Scientist: What surface does the binder cover on this RTX toxin-activating lysine-acyltransferase from Elstera cyanobacteriorum?

The target: MTTPSDQQAPQTAQQTVAGTMGEICWLMSQSPAHKHLFMADLDWFVAPALLLGTYRIFRDPQKPIGVALWGKVSPEVRERLNGGILRLHPAEWNSGEIVRLIDLVAPFGHTDAMIADLKSVVPGIEIGGQES

The starting binder, an 82-residue minibinder: DDNVEALLFLIDWFLDSLFSYDDGDEEDYPDYEMDFNEDTGKLKFSLDGEEGEFDLDPNSPNFREDLREMVEWALRVYRARR

Predicted starting complex, target first:
């Protein structure tokens, strides 16, 4: 899996803000669990991760195939996520020190490989039990 | 620069969401202003009387850190209102 997010080299504008949002929206549109989100939901569900840099887009040679969104959360937020609550206040994406996967959008499968890659590049990330 | 404009919109959207999602019992949402200077590449904030100034250059090697510092600053202002 070759995902160039988090590159350490000096960044040219490899991917614009609009391009990144577009790829994430496209992935969500391919996902039965996500395709019914309203565009207004992007402000609480995607924008915090984009600004904090706590996302990773997975790609094959032709297209994006998945996106992981995570946060650094408090124990209280972790328990809500463990209970299946998806919606967080925007500030809660940076509410503590627990690095926790919030959502993995993988409409074309490969979930186990994506989780393995994510664990290798985001040390200590807690996955939880939910994909949707 | 279209990419900078999109970034400014995303920042504005995040700040609006941040303060709008507080419980609606508060009638006094803070005013905030952003002023981006294209000549210097600096973004100035005024949030609830607090001022911040940050470099905003997507092509800088420091871009991710600069953006994260700005977001963390905004979160500190937000939390100080509690």

Colleague: A largely hydrophobic patch, running from target V17 across P48, L51 and L52 to P90 and A91, with polar D43, H89 and N94 alongside. The binder lays two helices over it. The structures and binding outcomes here are all computed, with no measurements behind them.

Scientist: The starting binder is our first reference. Is F14L deleterious to binding?

Colleague: Yes, severely, the predictions say. F14, on the binder's first helix, rests against target P48, L51 and P90. Leucine no longer reaches P90, and backbone hydrogen bonds from binder N3 and L18 vanish too. The broad ring probably helps seat the whole helix.

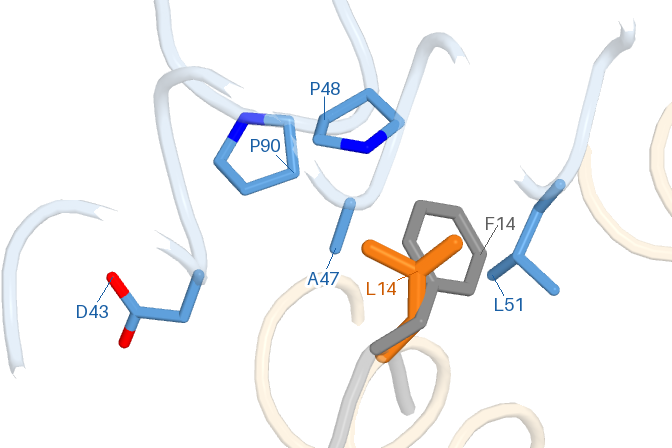
F14L near target P48, L51 and P90, with the old side chain gray, the new one orange and target residues blue. Each close-up shows one of several predicted models, with close polar atoms joined by dashes; a bond that most other predictions lack is treated as absent in the text.

Scientist: After R64V+L67A+L75S, does the binder bind more or less avidly?

Colleague: Far less avidly, by prediction. On the reference's second helix, R64 hydrogen-bonds to the backbone of target L50 and L51, L67 touches L51, and L75 meets A91 and N94. Shortening all three plausibly removes too much support, but the variant has no reliable placement to inspect.

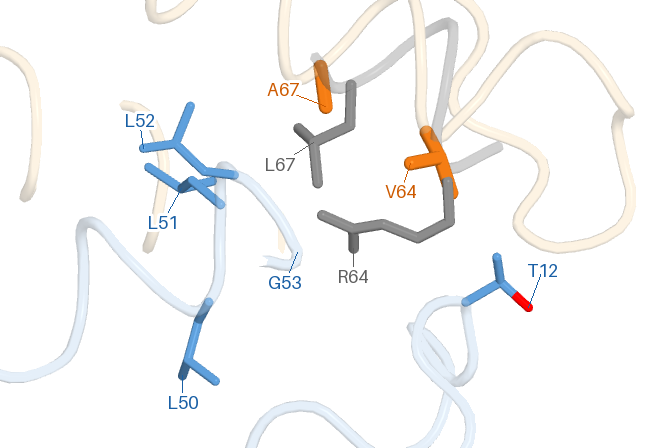
R64V and L67A beside target L50, L51 and L52.

Scientist: Does Y21A+L75V+R79K make the binder stick better?

Colleague: No, predicted binding is worse. Binder loop residue Y21 only grazes target H89, and alanine makes no lasting contact. Valine keeps target A91 but loses N94, while lysine drops R79's hydrogen bonds to both backbones. Arginine's forked tip may suit that bridging job, though the three effects are entangled.

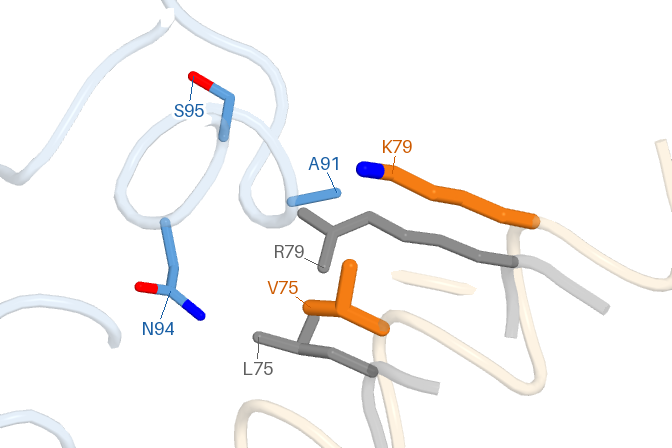
L75V and R79K near target A91 and N94.

Scientist: How does L18Q+R64K+R79M affect recognition?

Colleague: Predicted recognition suffers badly, leaving no trustworthy pose. In the reference, L18 lies against target A91 and makes a backbone hydrogen bond with H89, while both arginines bond to target backbone. Methionine's side chain cannot donate such bonds, but any of the mutations could be responsible.

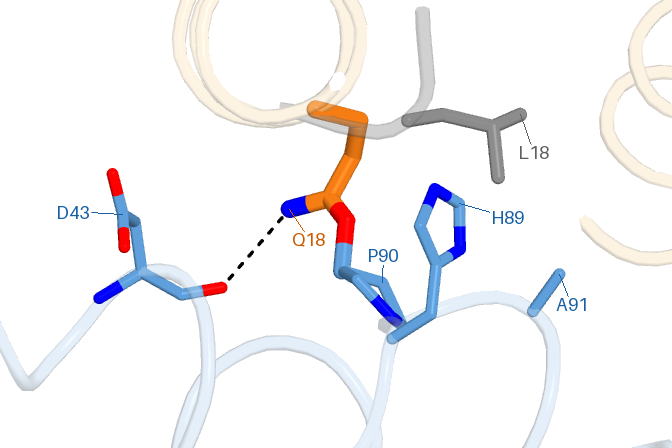
L18Q beside target H89, P90 and A91.

Scientist: Is L7F+L18A+Y78F deleterious?

Colleague: Yes, strongly so in the model, again without a dependable pose. Binder L7 normally touches target V17, and Y78 rests on H89 and A91, hydrogen-bonding to the histidine. Added bulk at 7, lost bulk at 18 and the missing hydroxyl at 78 are all suspects.

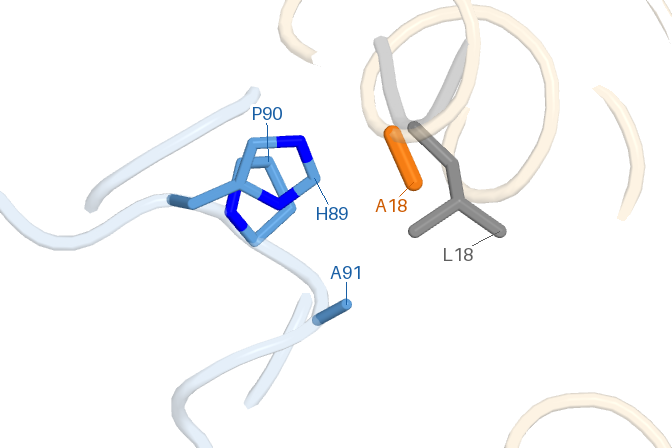
L18A next to target H89, P90 and A91.

Scientist: And after F14I, more or less avid?

Colleague: Much less avid, computationally, and the binder cannot be placed with confidence. Like leucine, isoleucine is hydrophobic but smaller than phenylalanine. Greasiness alone seems insufficient to span target P48, L51 and P90.

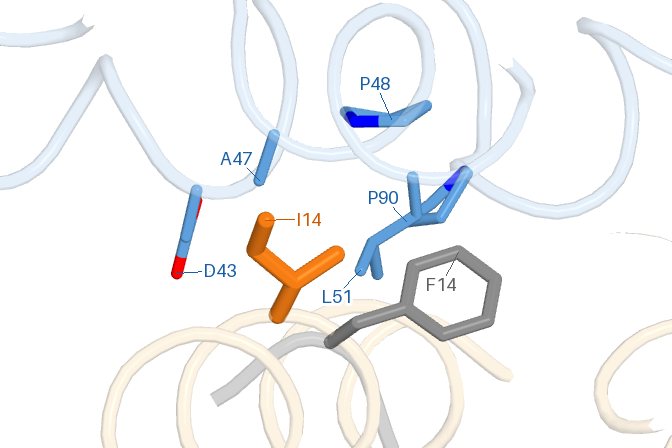
F14I, laid onto the earlier design's pose, near target P48, L51 and P90.

Scientist: Does L75H help it stick?

Colleague: No, modelled binding weakens. Histidine keeps target A91 but loses N94. Nearby, binder Y78 slips off A91 and R79 loses both backbone hydrogen bonds, although L18 gains contact with target H89. Leucine's shape may help its neighbours stay in position.

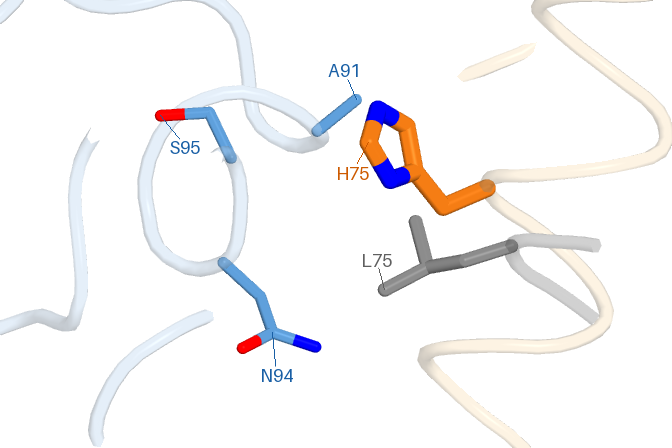
L75H beside target A91 and N94.

Scientist: What does N3D+S17I do to recognition?

Colleague: It is predicted to suffer. Aspartate still touches target T16 but loses N3's hydrogen bond to the V17 backbone. Isoleucine adds target P90 to serine's D43 contact, and binder W13 gains M21 and A47. However, binder L10 leaves A47 and L50, and L18 loses its H89 bond. Extra bulk may shift the helix.

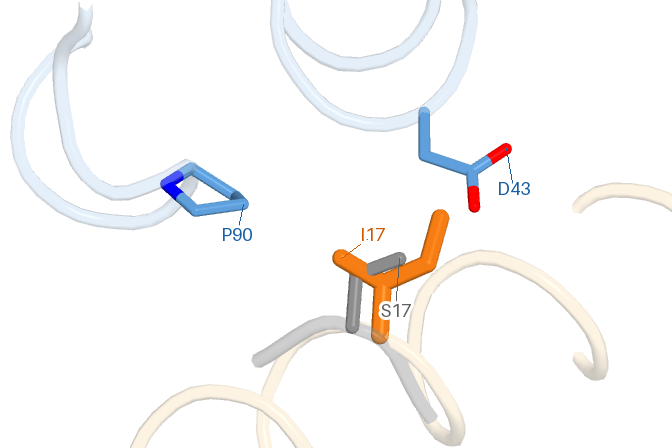
S17I with target D43 and P90.

Scientist: Is W13M+S17G+V71Y deleterious?

Colleague: Yes, according to the predictions. Methionine keeps W13's partners, target L42 and D43, and adds A47, while glycine only brushes D43 and P90. Tyrosine retains V71's hold on target L51 and L52, reaches N94 and bonds to the P90 backbone. But binder R79 loses its A91 bond, perhaps displaced by the larger neighbour.

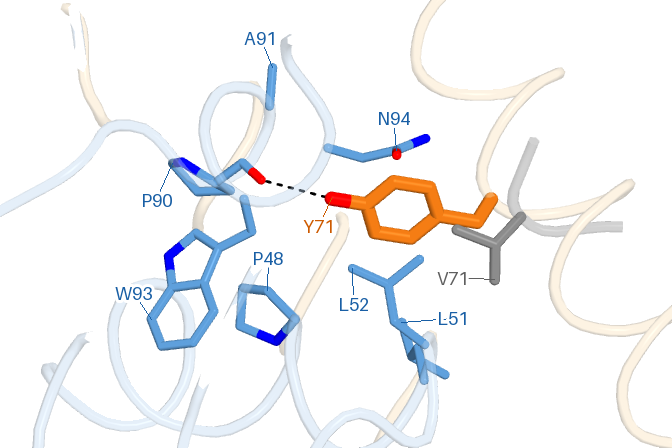
V71Y among target L51, L52, P90 and N94.

Scientist: More or less avid after N3Q+L7K?

Colleague: Far less, the model suggests, with no convincing pose. Both original residues engage target V17, N3 through its backbone and L7 by packing. A charged lysine seems a poor partner for valine, though glutamine may contribute.

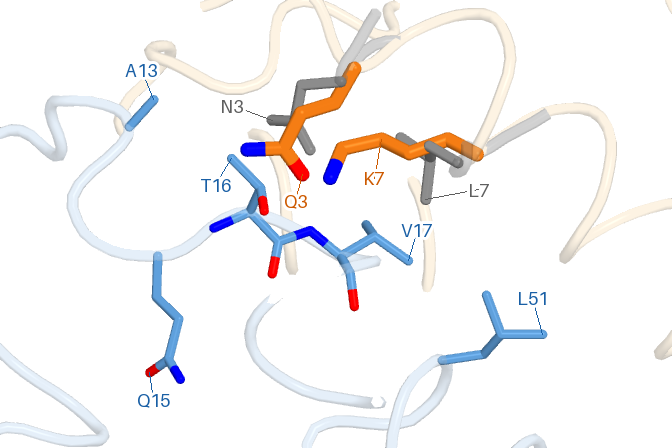
N3Q and L7K, laid onto the earlier design's pose, near target T16 and V17.

Scientist: Does Y21W make it stick better?

Colleague: Yes, predicted binding improves. Where tyrosine only skims target H89, tryptophan settles against W44, R87, L88, H89 and P90. Its larger double ring probably covers surface that tyrosine leaves open. This design becomes the reference.

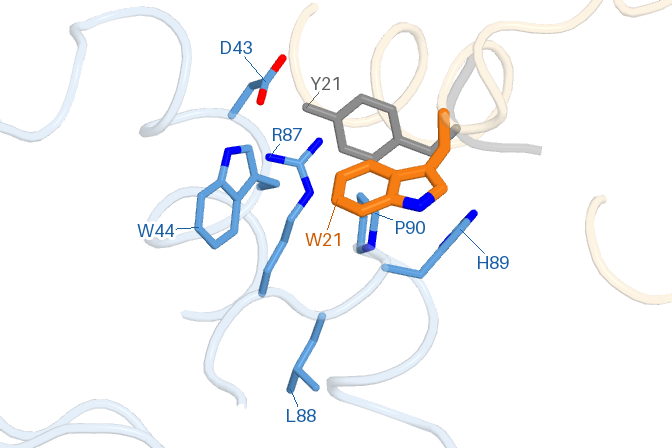
Y21W with target W44, R87, L88, H89 and P90.

Scientist: How does N3E+W13M+R64Q affect recognition?

Colleague: Modelled recognition improves. Glutamate preserves the target T16 contact and V17 backbone bond, and methionine preserves L42 and D43. Glutamine keeps arginine's L51 bond and G53 contact, giving up the L50 bond. Binder S17 gains a bond to the D43 backbone and touches W44. No mutation can be credited alone, and all three join the reference.

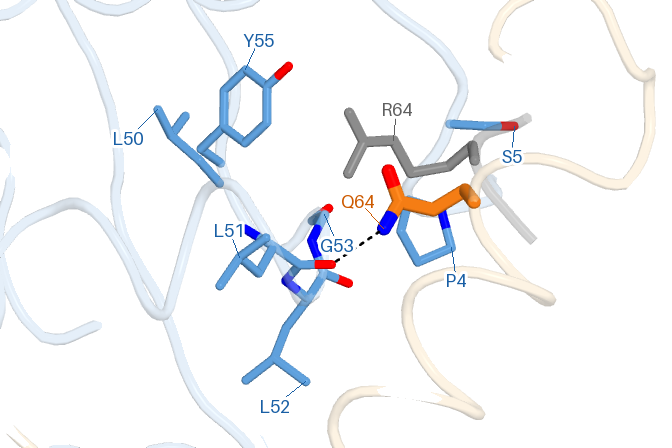
R64Q near target L50, L51 and G53.

Scientist: Is S17G+A74I deleterious?

Colleague: No, it is predicted to be advantageous, and both are carried forward. Glycine surrenders serine's hold on target D43 and W44, yet binder L18 regains its H89 backbone bond and M13 reaches target M21. Position 74, on the second helix, has no stable target contact before or after. Glycine may let the first helix settle, or isoleucine may firm up the binder itself.

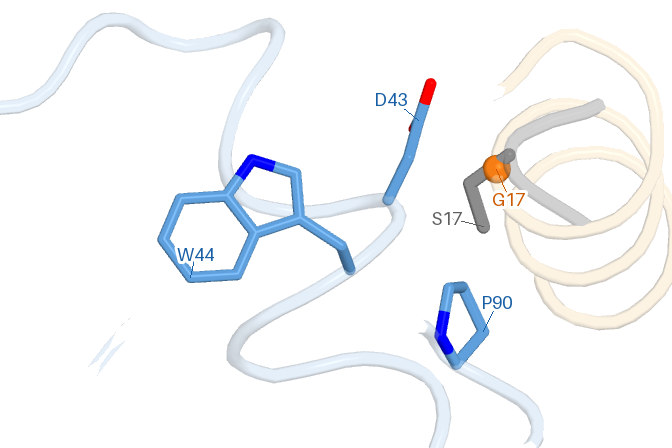
S17G near target D43, W44 and P90.

Scientist: After L7A+F14L+V71Y, is binding more or less avid?

Colleague: Less avid, as computed. Alanine scarcely reaches target V17, and leucine holds only L51 of phenylalanine's three partners. Tyrosine adds target P48, N94 and the P90 backbone bond, while binder L18's H89 bond goes and Q64 trades an L52 bond for L50. The gains apparently cannot offset the thinner first-helix packing.

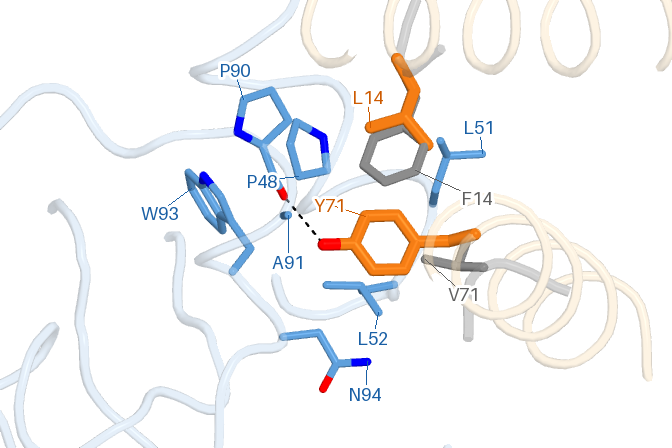
V71Y and F14L around target P48, L51, L52 and P90.

Scientist: Does F14L+M34L+Y78W make it stick better?

Colleague: No, expected binding falls. Leucine at 14 again misses target P90, and binder L18 loses its H89 bond. Tryptophan still covers H89 and A91, but without tyrosine's hydrogen bond. Position 34, on a strand, stays off the target. F14L is a likely contributor, given its effect alone.

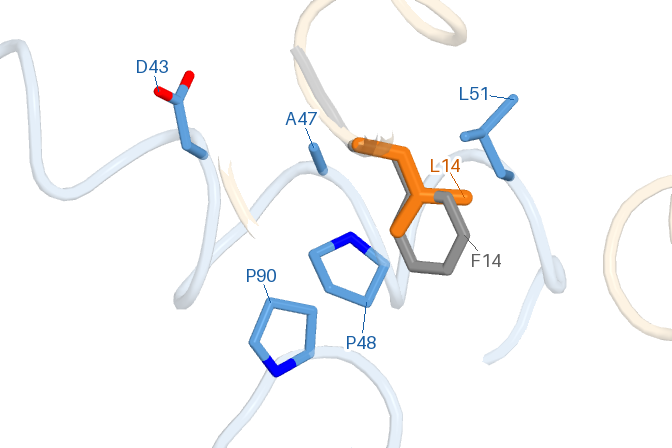
F14L beside target P48, L51 and P90.

Scientist: What about recognition with E72L+Y78W?

Colleague: It looks essentially unchanged in the prediction, so the reference stands. Leucine packs against target N94, which glutamate hardly touches. Tryptophan keeps H89 contact but loses that hydrogen bond and A91. Binder L18 and Q64 each lose a backbone bond, and L75 leaves N94. The contacts don't explain why these losses cost so little.

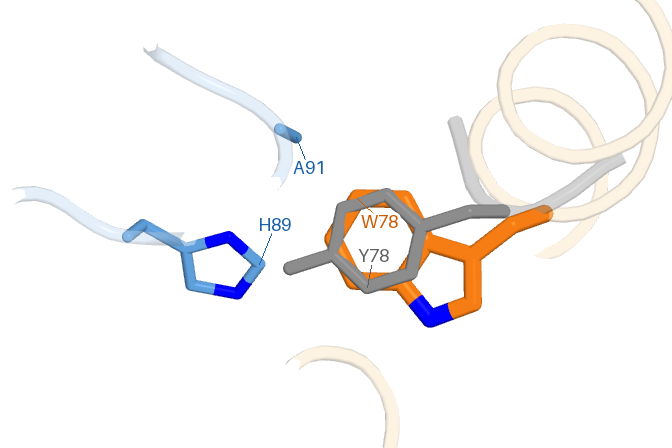
Y78W next to target H89 and A91.

Scientist: Is E50V deleterious?

Colleague: No, it is predicted to be neutral, and is not kept. This binder strand position has no steady contact with the target as either residue, which probably explains the indifference.

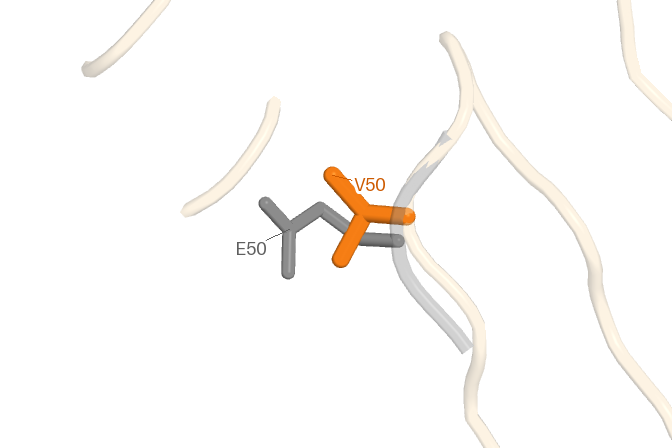
E50V, with no target residue close enough to be drawn.

Scientist: More or less avid after L15I+V71Y?

Colleague: Far less avid, by prediction. Neither residue at 15 engages the target. Tyrosine again adds target P48, N94 and the P90 bond, but binder L7 loses V17, L18 loses P90 and L75 loses N94. The ring may wedge the partners apart. Every design with V71Y fares worse, though it never appears alone.

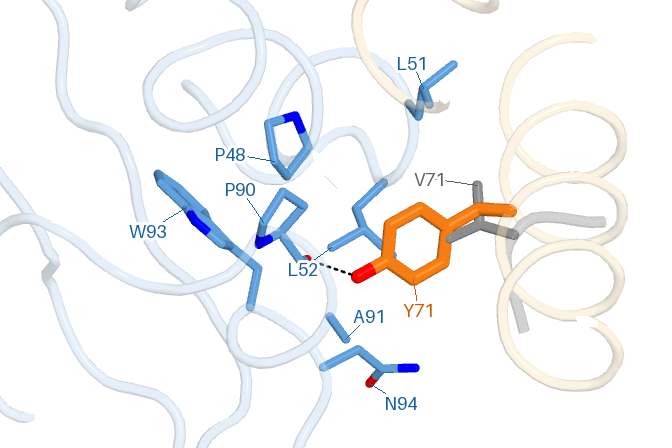
V71Y against target P48, L51, L52, P90 and N94.

Scientist: Which design comes out best overall?

Colleague: The one carrying N3E+W13M+S17G+Y21W+R64Q+A74I. Its predicted binding is far better than the start's, with a confidently modelled interface, although binder D16 sits near the like-charged target D43.

Its sequence: DDEVEALLFLIDMFLDGLFSWDDGDEEDYPDYEMDFNEDTGKLKFSLDGEEGEFDLDPNSPNFQEDLREMVEWILRVYRARR

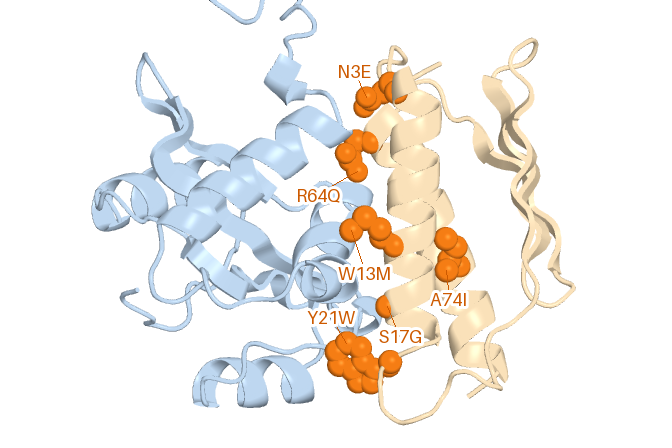
The final complex, with the target pale blue, the binder pale orange and side chains that differ from the start as orange spheres.

Scientist: So what does this target want from a binder?

Colleague: The predictions favor a hydrophobic centre framed by hydrogen bonds, mostly to target backbone. The clearest preferences are binder F14 across target P48, L51 and P90, W21 against W44 and the stretch from R87 to P90, and L75 at A91 and N94.

With less certainty, they favor aliphatic side chains at binder 7, 10, 18, 67 and 71, flexible methionine at 13 and a tiny residue at 17. Around the rim, E3, Q64 and R79 supply hydrogen bonds to target backbone, while Y78 bonds to H89 but may tolerate tryptophan.

They argue against smaller aliphatic residues at 14 and histidine at 75, and more tentatively against lysine at 7, tyrosine at 71 and trimming several interface side chains together. A new contact seems worthwhile mainly when the rest of the interface stays seated.